# Reading a nanobody interface with a DUF6922 protein

The target is a bacterial DUF6922 domain-containing protein: MKKTMKLPRSLKPIFWSNNLNHLNIYKNKNYIIHQILIYGTMVDIRWLFKTYSKKEIIGVFVNKPSKNYPAEVYHFIKNYLLNLKNLELEADKYVTSVSGPVRQRASRSF

The starting nanobody, numbered sequentially rather than by an antibody scheme: QLQLVESGGGLVQPGGSLRLSCEASGFTSGVVFEGWYRQAPGKQRELVAYIYFGEGIVYADSVKGRFTISRDNAKNTVYLQMNSLRPEDTAIYYCAKLLRLPGGELGRYWGKGTPVTVSS

In silico complex, binder last:
Amino acid sequence: MKKTMKLPRSLKPIFWSNNLNHLNIYKNKNYIIHQILIYGTMVDIRWLFKTYSKKEIIGVFVNKPSKNYPAEVYHFIKNYLLNLKNLELEADKYVTSVSGPVRQRASRSF
Amino acid sequence: QLQLVESGGGLVQPGGSLRLSCEASGFTSGVVFEGWYRQAPGKQRELVAYIYFGEGIVYADSVKGRFTISRDNAKNTVYLQMNSLRPEDTAIYYCAKLLRLPGGELGRYWGKGTPVTVSS
């Protein structure tokens, strides 16, 4: 497994450390998978599937949940990207309302 | 600031059609998700249809085959064509967008909603 040892520079905004050379696709697998699923573009997601098997990605998503997903992202990732519609998962282990700014039109109250 | 304005709701007979529009004004770079939710009285707001990164189109099972989501980039407008409407489609329909902001954060924006009533 010597392909793609270096993460593409396009991933830099997703990994706030700013030093992609410190990330290792074997050592940091769980973190890399979740960060790309949560924050990645479709280009980044395609790289993810090129780097890891679908079975590995599903394994991390199901067995190592991360509570950082916006609801829409969780819904898309679980049901359509990973095709896990029929698998019962606890959404509370993934979804947070605080994973980014929430804005509504002027009628919103705080 | 991004503002979303829905239009096209109204009263329609079962079997009828409506086309909802969601026009965005303001900053719209970095769109991750754009689509439609709906909320009937006494029920939770539910996802209806969305476009993910301009590539992935997803429909709720209850509307698949009857509703079509589309986008006009020149008008910065997302549409929901609703055909074969049923009384259970009665709800307030909300447009929503999820954007990646310049700082790397995600921002979610909602419209005020447009009511749709399908009278039996």

All structures here are predicted, and the effect of each substitution is judged from those predictions rather than measured.

## Round 1: F33Y/R100W/G103F

The binder's Phe33, in CDR1, rests against target Glu72. In CDR3, Arg100 hydrogen-bonds to the backbone of target Tyr39, and Gly103 grazes target Trp16. What happens with tyrosine, tryptophan and phenylalanine in their places?

The variant underperforms the start in silico. It has no reliable placement on the target, and no single substitution can be blamed.

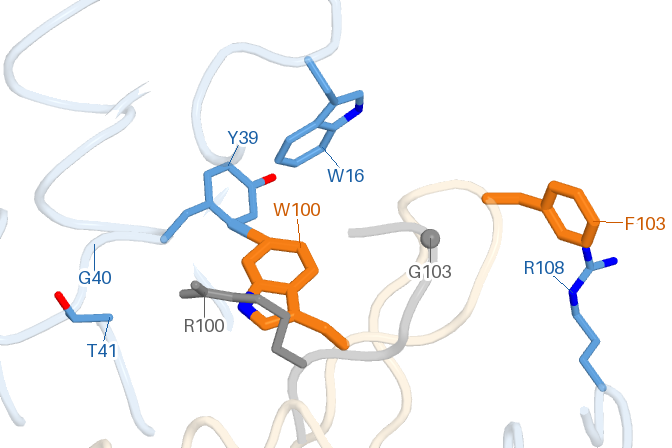
R100W/G103F near target Trp16 and Tyr39, with old side chains gray, new ones orange and target residues blue. These views use one predicted model apiece and draw its polar contacts as dashes; a bond that most other predictions lack is treated as absent in the text.

## Round 2: R108P

Binder Arg108, in CDR3, lies against target Glu72 and forms a salt bridge with it. How does proline compare?

It is predicted to destabilize the complex, and the binding geometry becomes uncertain. The lost charge or proline's constrained backbone could be responsible.

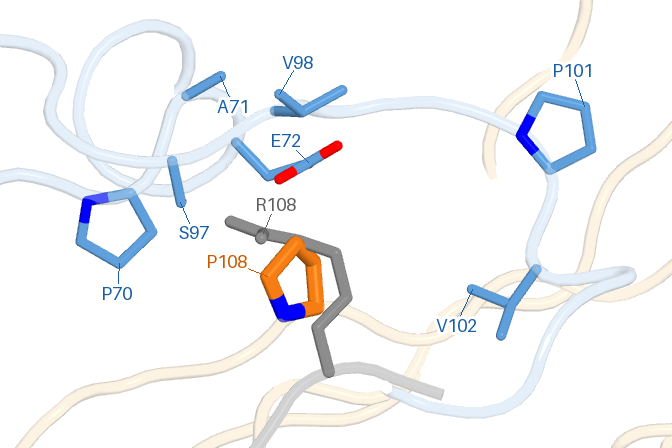
R108P beside target Glu72 and Val98.

## Round 3: Y50M/Y59W/Y109F

In CDR2, Tyr50 presses against target His75 and Phe76, hydrogen-bonding to the former and to the latter's backbone, while Tyr59 skims target Tyr80. CDR3's Tyr109 has no lasting contact. What does replacing all three tyrosines do?

The modelled interface deteriorates, leaving no trustworthy arrangement to inspect. Tyr50 has the most contacts to lose, but this round cannot isolate its role.

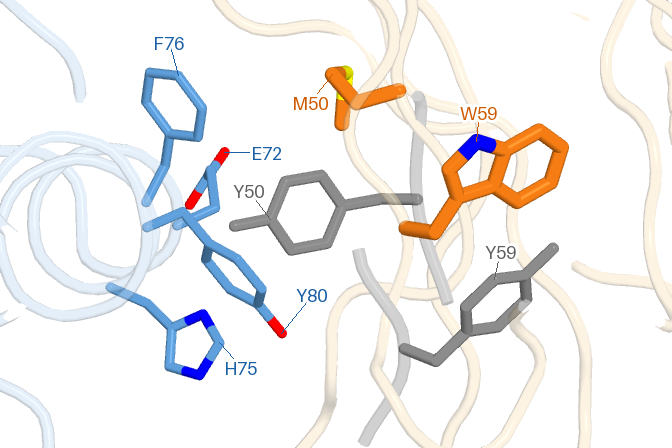
Y50M/Y59W with target His75, Phe76 and Tyr80.

## Round 4: Y50I

Can isoleucine alone stand in for binder Tyr50 against target His75 and Phe76?

This variant underperforms in silico and cannot be placed with confidence. Isoleucine lacks both ring and hydroxyl, suggesting that hydrophobicity is not enough. The start remains the running best.

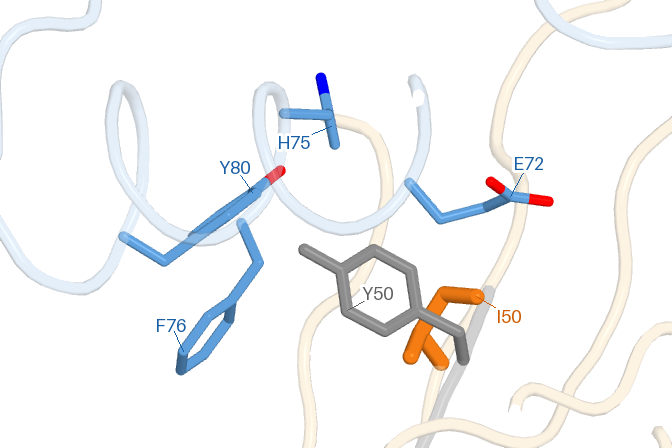
Y50I facing target His75 and Phe76.

## Round 5: G107S

Gly107, in CDR3, only brushes target Pro101. Does adding serine's small side chain matter?

The modelled interface improves, and G107S joins the running best. Ser107 has no consistent partner on the target, so the contacts do not explain the gain.

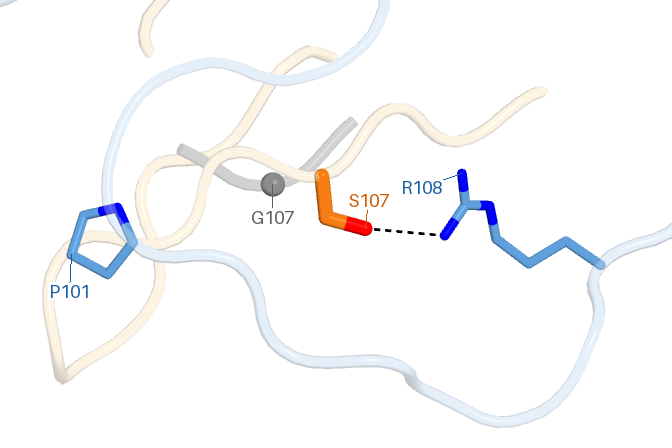
G107S near target Pro101.

## Round 6: F53S

Phe53, in CDR2, lies over target Gly40 and Thr41. What follows when its ring gives way to serine?

The substitution is predicted to stabilize the complex and is kept. Ser53 makes only glancing contact with target Met42. A purely nonpolar ring may be a poor match for the polar backbone and threonine of this target loop.

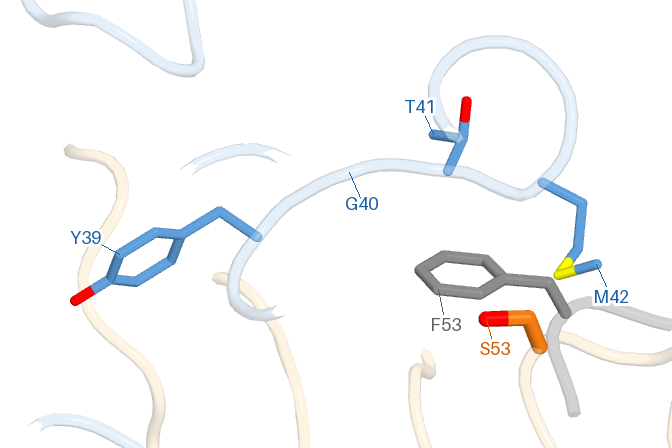
F53S beside target Gly40, Thr41 and Met42.

## Round 7: L98D

CDR3's Leu98 sits against target Pro70. How does aspartate fare there?

It underperforms the running best in silico. Asp98 lies near target Glu72, and the like charges probably repel. The binder shifts, gaining some CDR1 and CDR2 contacts, but its framework residues Tyr37 and Leu47 lose hold of target Glu72 and His75, respectively.

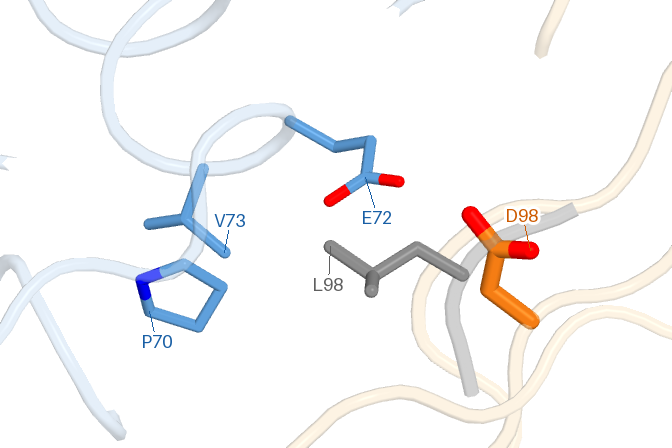
L98D with target Pro70, Glu72 and Val73.

## Round 8: L106F

Leu106, in CDR3, touches target Tyr39 and Pro70. What does the larger phenylalanine do?

The modelled interface improves, so L106F is carried forward. Phe106 keeps both partners and adds target Ile38 and Val98, probably filling a hydrophobic patch more completely. As the binder shifts, its Tyr37 leaves target Glu72, its Leu98 meets that residue, and its Arg108 reaches target Val98.

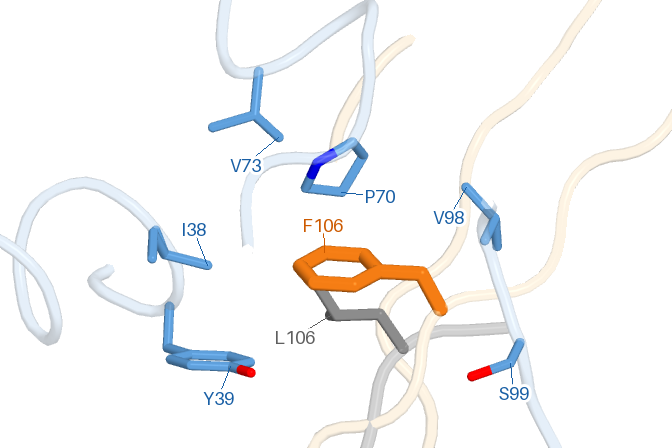
L106F among target Ile38, Tyr39, Pro70 and Val98.

## Round 9: Y52G/V58Y/L101W

In CDR2, Tyr52 contacts target Val73 and Phe76, and Val58 contacts target Phe76 and Tyr80. CDR3's Leu101 has no regular partner. What comes of removing one ring and adding two?

The combination is predicted to destabilize the complex severely, and no dependable binding geometry emerges. A cavity at binder position 52 or crowding at 58 is plausible, but the effects cannot be separated.

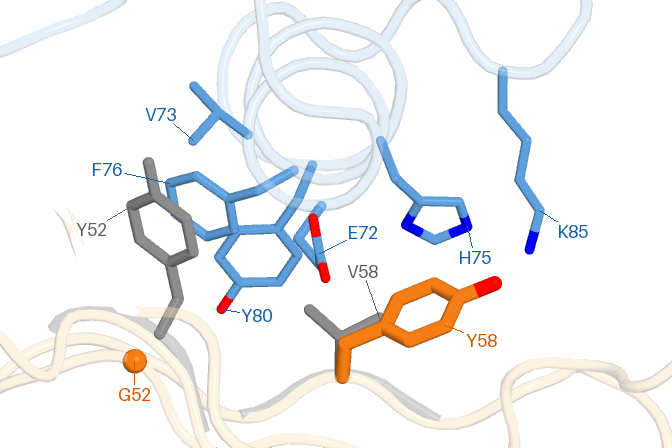
Y52G/V58Y overlaid on the earlier design's pose, near target Val73, Phe76 and Tyr80.

## Round 10: Y52W

Suppose binder Tyr52, against target Val73 and Phe76, grows instead. How does tryptophan perform?

It underperforms in silico. Trp52 keeps both partners and adds target Glu72, but the binder moves. Among other changes, its Tyr37 regains target Glu72 while its Glu55 slips off target Met42. The larger ring may force a less favorable overall fit.

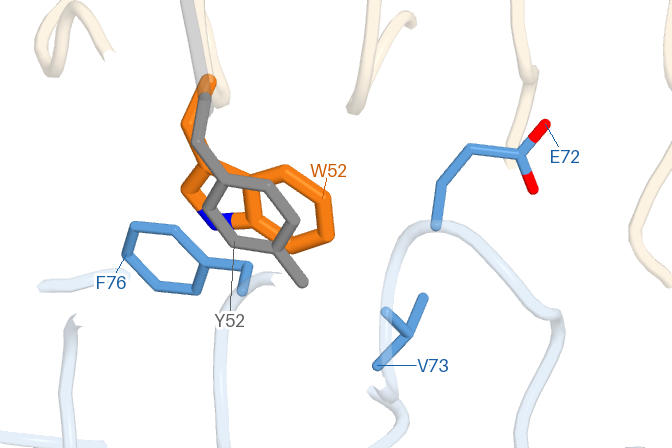
Y52W against target Glu72, Val73 and Phe76.

## Round 11: R100K

Binder Arg100 leans on target Tyr39 and hydrogen-bonds to its backbone. Is lysine equivalent?

The modelled interface is about as good as before, and the running best retains arginine. Lys100 loses the packing but preserves the hydrogen bond, which may be the more useful interaction.

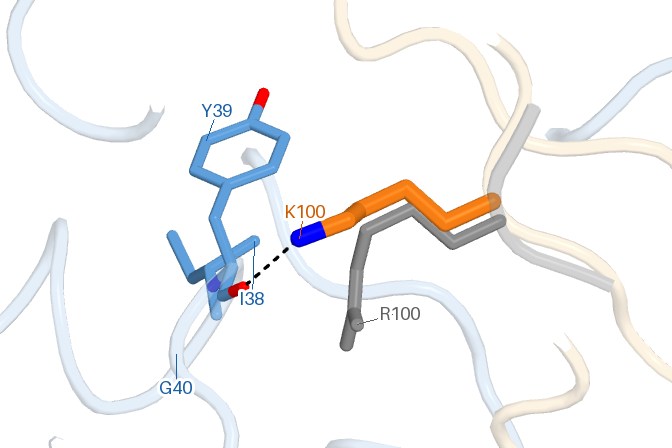
R100K beside target Tyr39.

## Round 12: I57W

Ile57, in CDR2, scarcely reaches target Tyr80. Does a much bigger side chain change things?

The variant ties with the running best in silico and is set aside. Although the binder shifts, Trp57 finds no lasting contact, so its bulk apparently goes unused.

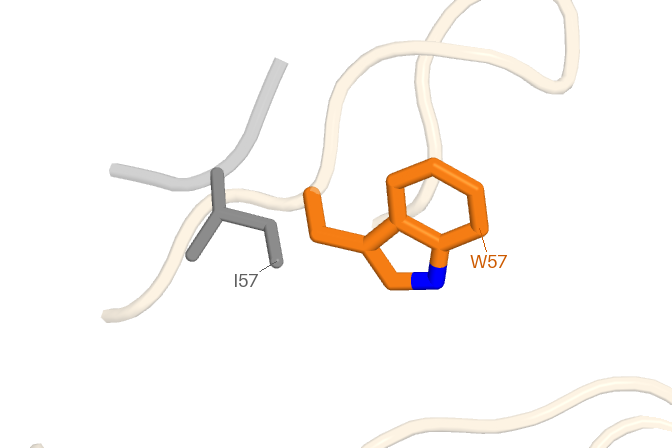
I57W, with no target residue near enough to be drawn.

## Round 13: Y50I

Binder Tyr50 still packs against and hydrogen-bonds to target His75 and Phe76. How does isoleucine fare with F53S/L106F/G107S in place?

The modelled interface deteriorates sharply. Ile50 makes no persistent contact, and in the shifted complex binder Leu47 also loses target His75. This suggests that Tyr50 anchors the surrounding interface.

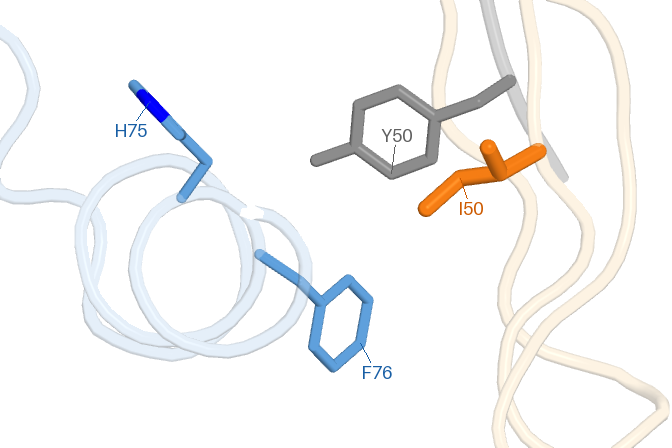
Y50I near target His75 and Phe76.

## Round 14: S107G

Binder Ser107 still lacks a steady partner. What happens if it reverts to glycine?

Predicted stability is essentially unchanged, and serine stays. Gly107 merely grazes target Ser99. Serine's earlier advantage may depend on the surrounding sequence, which has since changed.

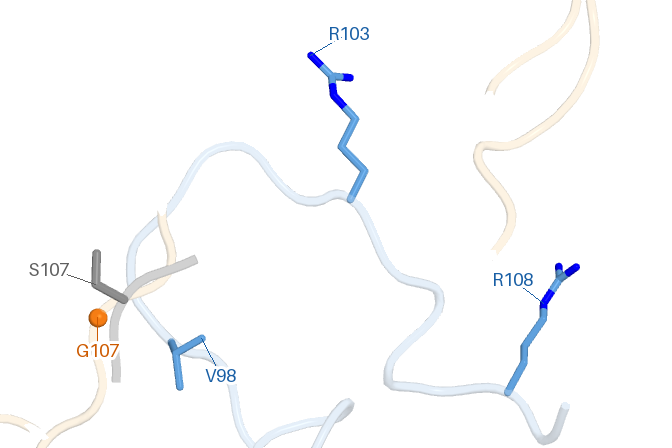
S107G near target Val98 and Arg103.

## Round 15: I57Y/R100A/G104V

Binder Ile57 brushes target Tyr80. In CDR3, Arg100 holds target Tyr39 through packing and a backbone hydrogen bond, while Gly104 just skims it. What is the net effect of changing all three?

The trio is predicted to destabilize the complex. In the repositioned binder, Val104 meets target Tyr39, but neither Tyr57 nor Ala100 keeps a contact. Losing the hydrogen bond that lysine preserves is one possible cause, though it is not tested alone.

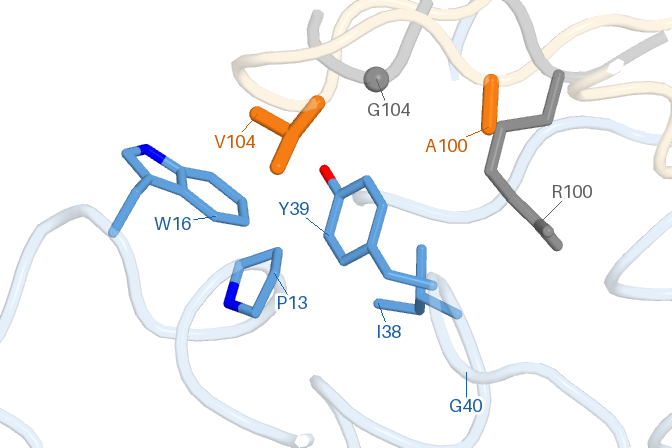
R100A/G104V with target Trp16 and Tyr39.

## Round 16: E55F

Glu55, in CDR2, touches target Met42 and forms a salt bridge with target Arg46. What if a ring replaces the charge?

The variant performs about equally in silico, so Glu55 remains. Phe55 contacts target Met42 and Phe76, but the salt bridge disappears, as do binder Tyr50's bond to the target backbone and binder Tyr52's contact with target Val73. Gains and losses seem to cancel.

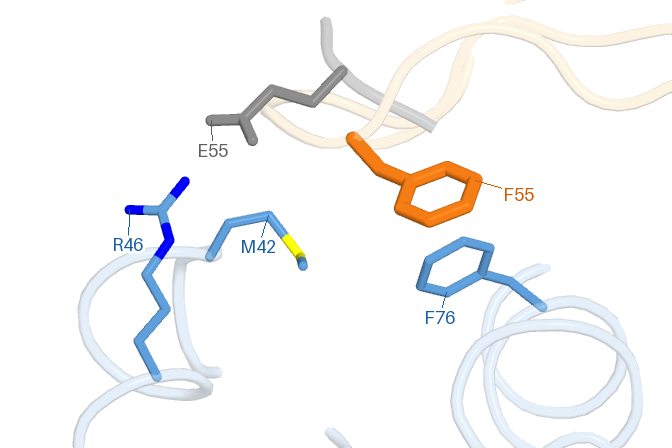
E55F among target Met42, Arg46 and Phe76.

## Round 17: Y50M

Can flexible methionine, with no accompanying substitutions, take over from binder Tyr50 at target His75 and Phe76?

The modelled interface deteriorates. Met50 settles against target Phe76 and Tyr80, but loses target His75 and both hydrogen bonds. As with isoleucine, a nonpolar side chain appears insufficient.

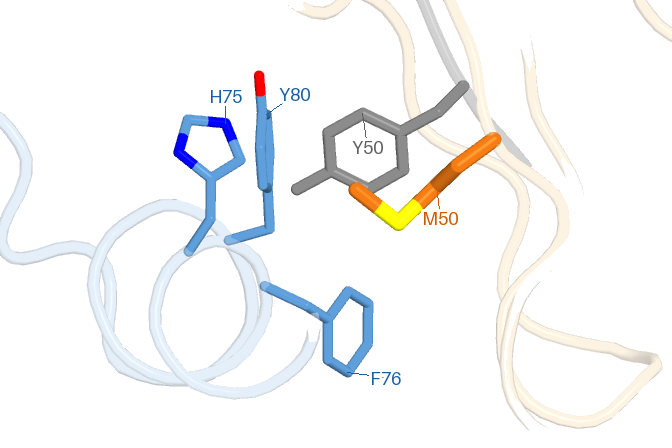
Y50M beside target His75, Phe76 and Tyr80.

## Round 18: S53Y/G56V/L101Y

In CDR2, Ser53 lightly touches target Met42, and Gly56 skims target Phe76 and Tyr80. CDR3's Leu101 remains without a partner. What does enlarging all three do?

The variant outperforms the running best in silico and replaces it. Binder Tyr53 covers target Gly40 and Thr41, as phenylalanine does, but also hydrogen-bonds to the backbone of target Tyr39. Binder Val56 nestles among target Met42, Phe76 and Tyr80, while Tyr101 has no steady contact. The binder also shifts, pairing its Arg108 backbone with that of target Ser99. Either CDR2 substitution could explain the gain, but none of the three is isolated.

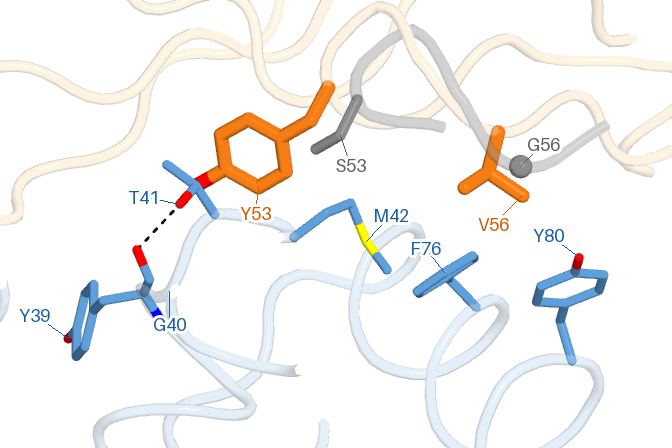
S53Y/G56V with target Tyr39, Gly40, Thr41, Met42, Phe76 and Tyr80.

## The design carrying F53Y/G56V/L101Y/L106F/G107S

The overall best design, which far outperforms the start in silico and has a confidently predicted interface, is: QLQLVESGGGLVQPGGSLRLSCEASGFTSGVVFEGWYRQAPGKQRELVAYIYYGEVIVYADSVKGRFTISRDNAKNTVYLQMNSLRPEDTAIYYCAKLLRYPGGEFSRYWGKGTPVTVSS

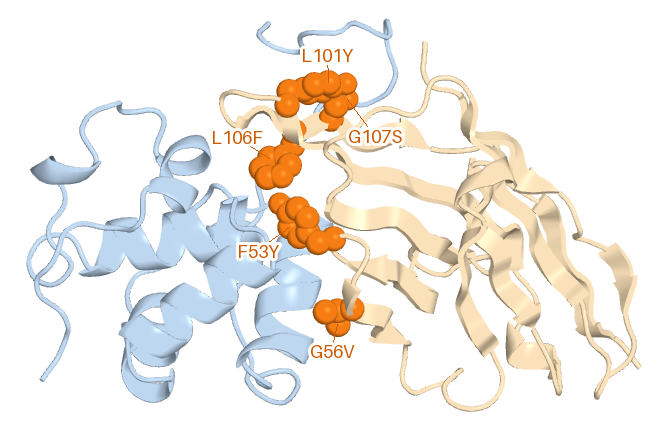
The whole final complex, with the target pale blue, the binder pale orange and side chains that differ from the start as orange spheres.

## What this target wants from a binder

The predictions favor a CDR2 that covers target Met42, His75, Phe76 and Tyr80. Binder Tyr50 is the clearest requirement, supplying both a ring and hydrogen bonding. Tyrosine is preferred to tryptophan at binder position 52. Tyr53, Val56 and Val58 complete this face of the best binder, though their support comes only from combined substitutions.

In CDR3, the predictions favor Phe106 and Leu98 on the hydrophobic patch around target Pro70 and Val98. They also favor binder Arg108 opposite target Glu72, and arginine or lysine at binder position 100 beside target Tyr39. Binder positions 55 and 57 appear more tolerant.

The binder changes to avoid, by these predictions, are an aliphatic side chain at 50, a negative charge at 98 and proline at 108. Added bulk looks most useful where it meets hydrophobic target surface, as at binder position 106.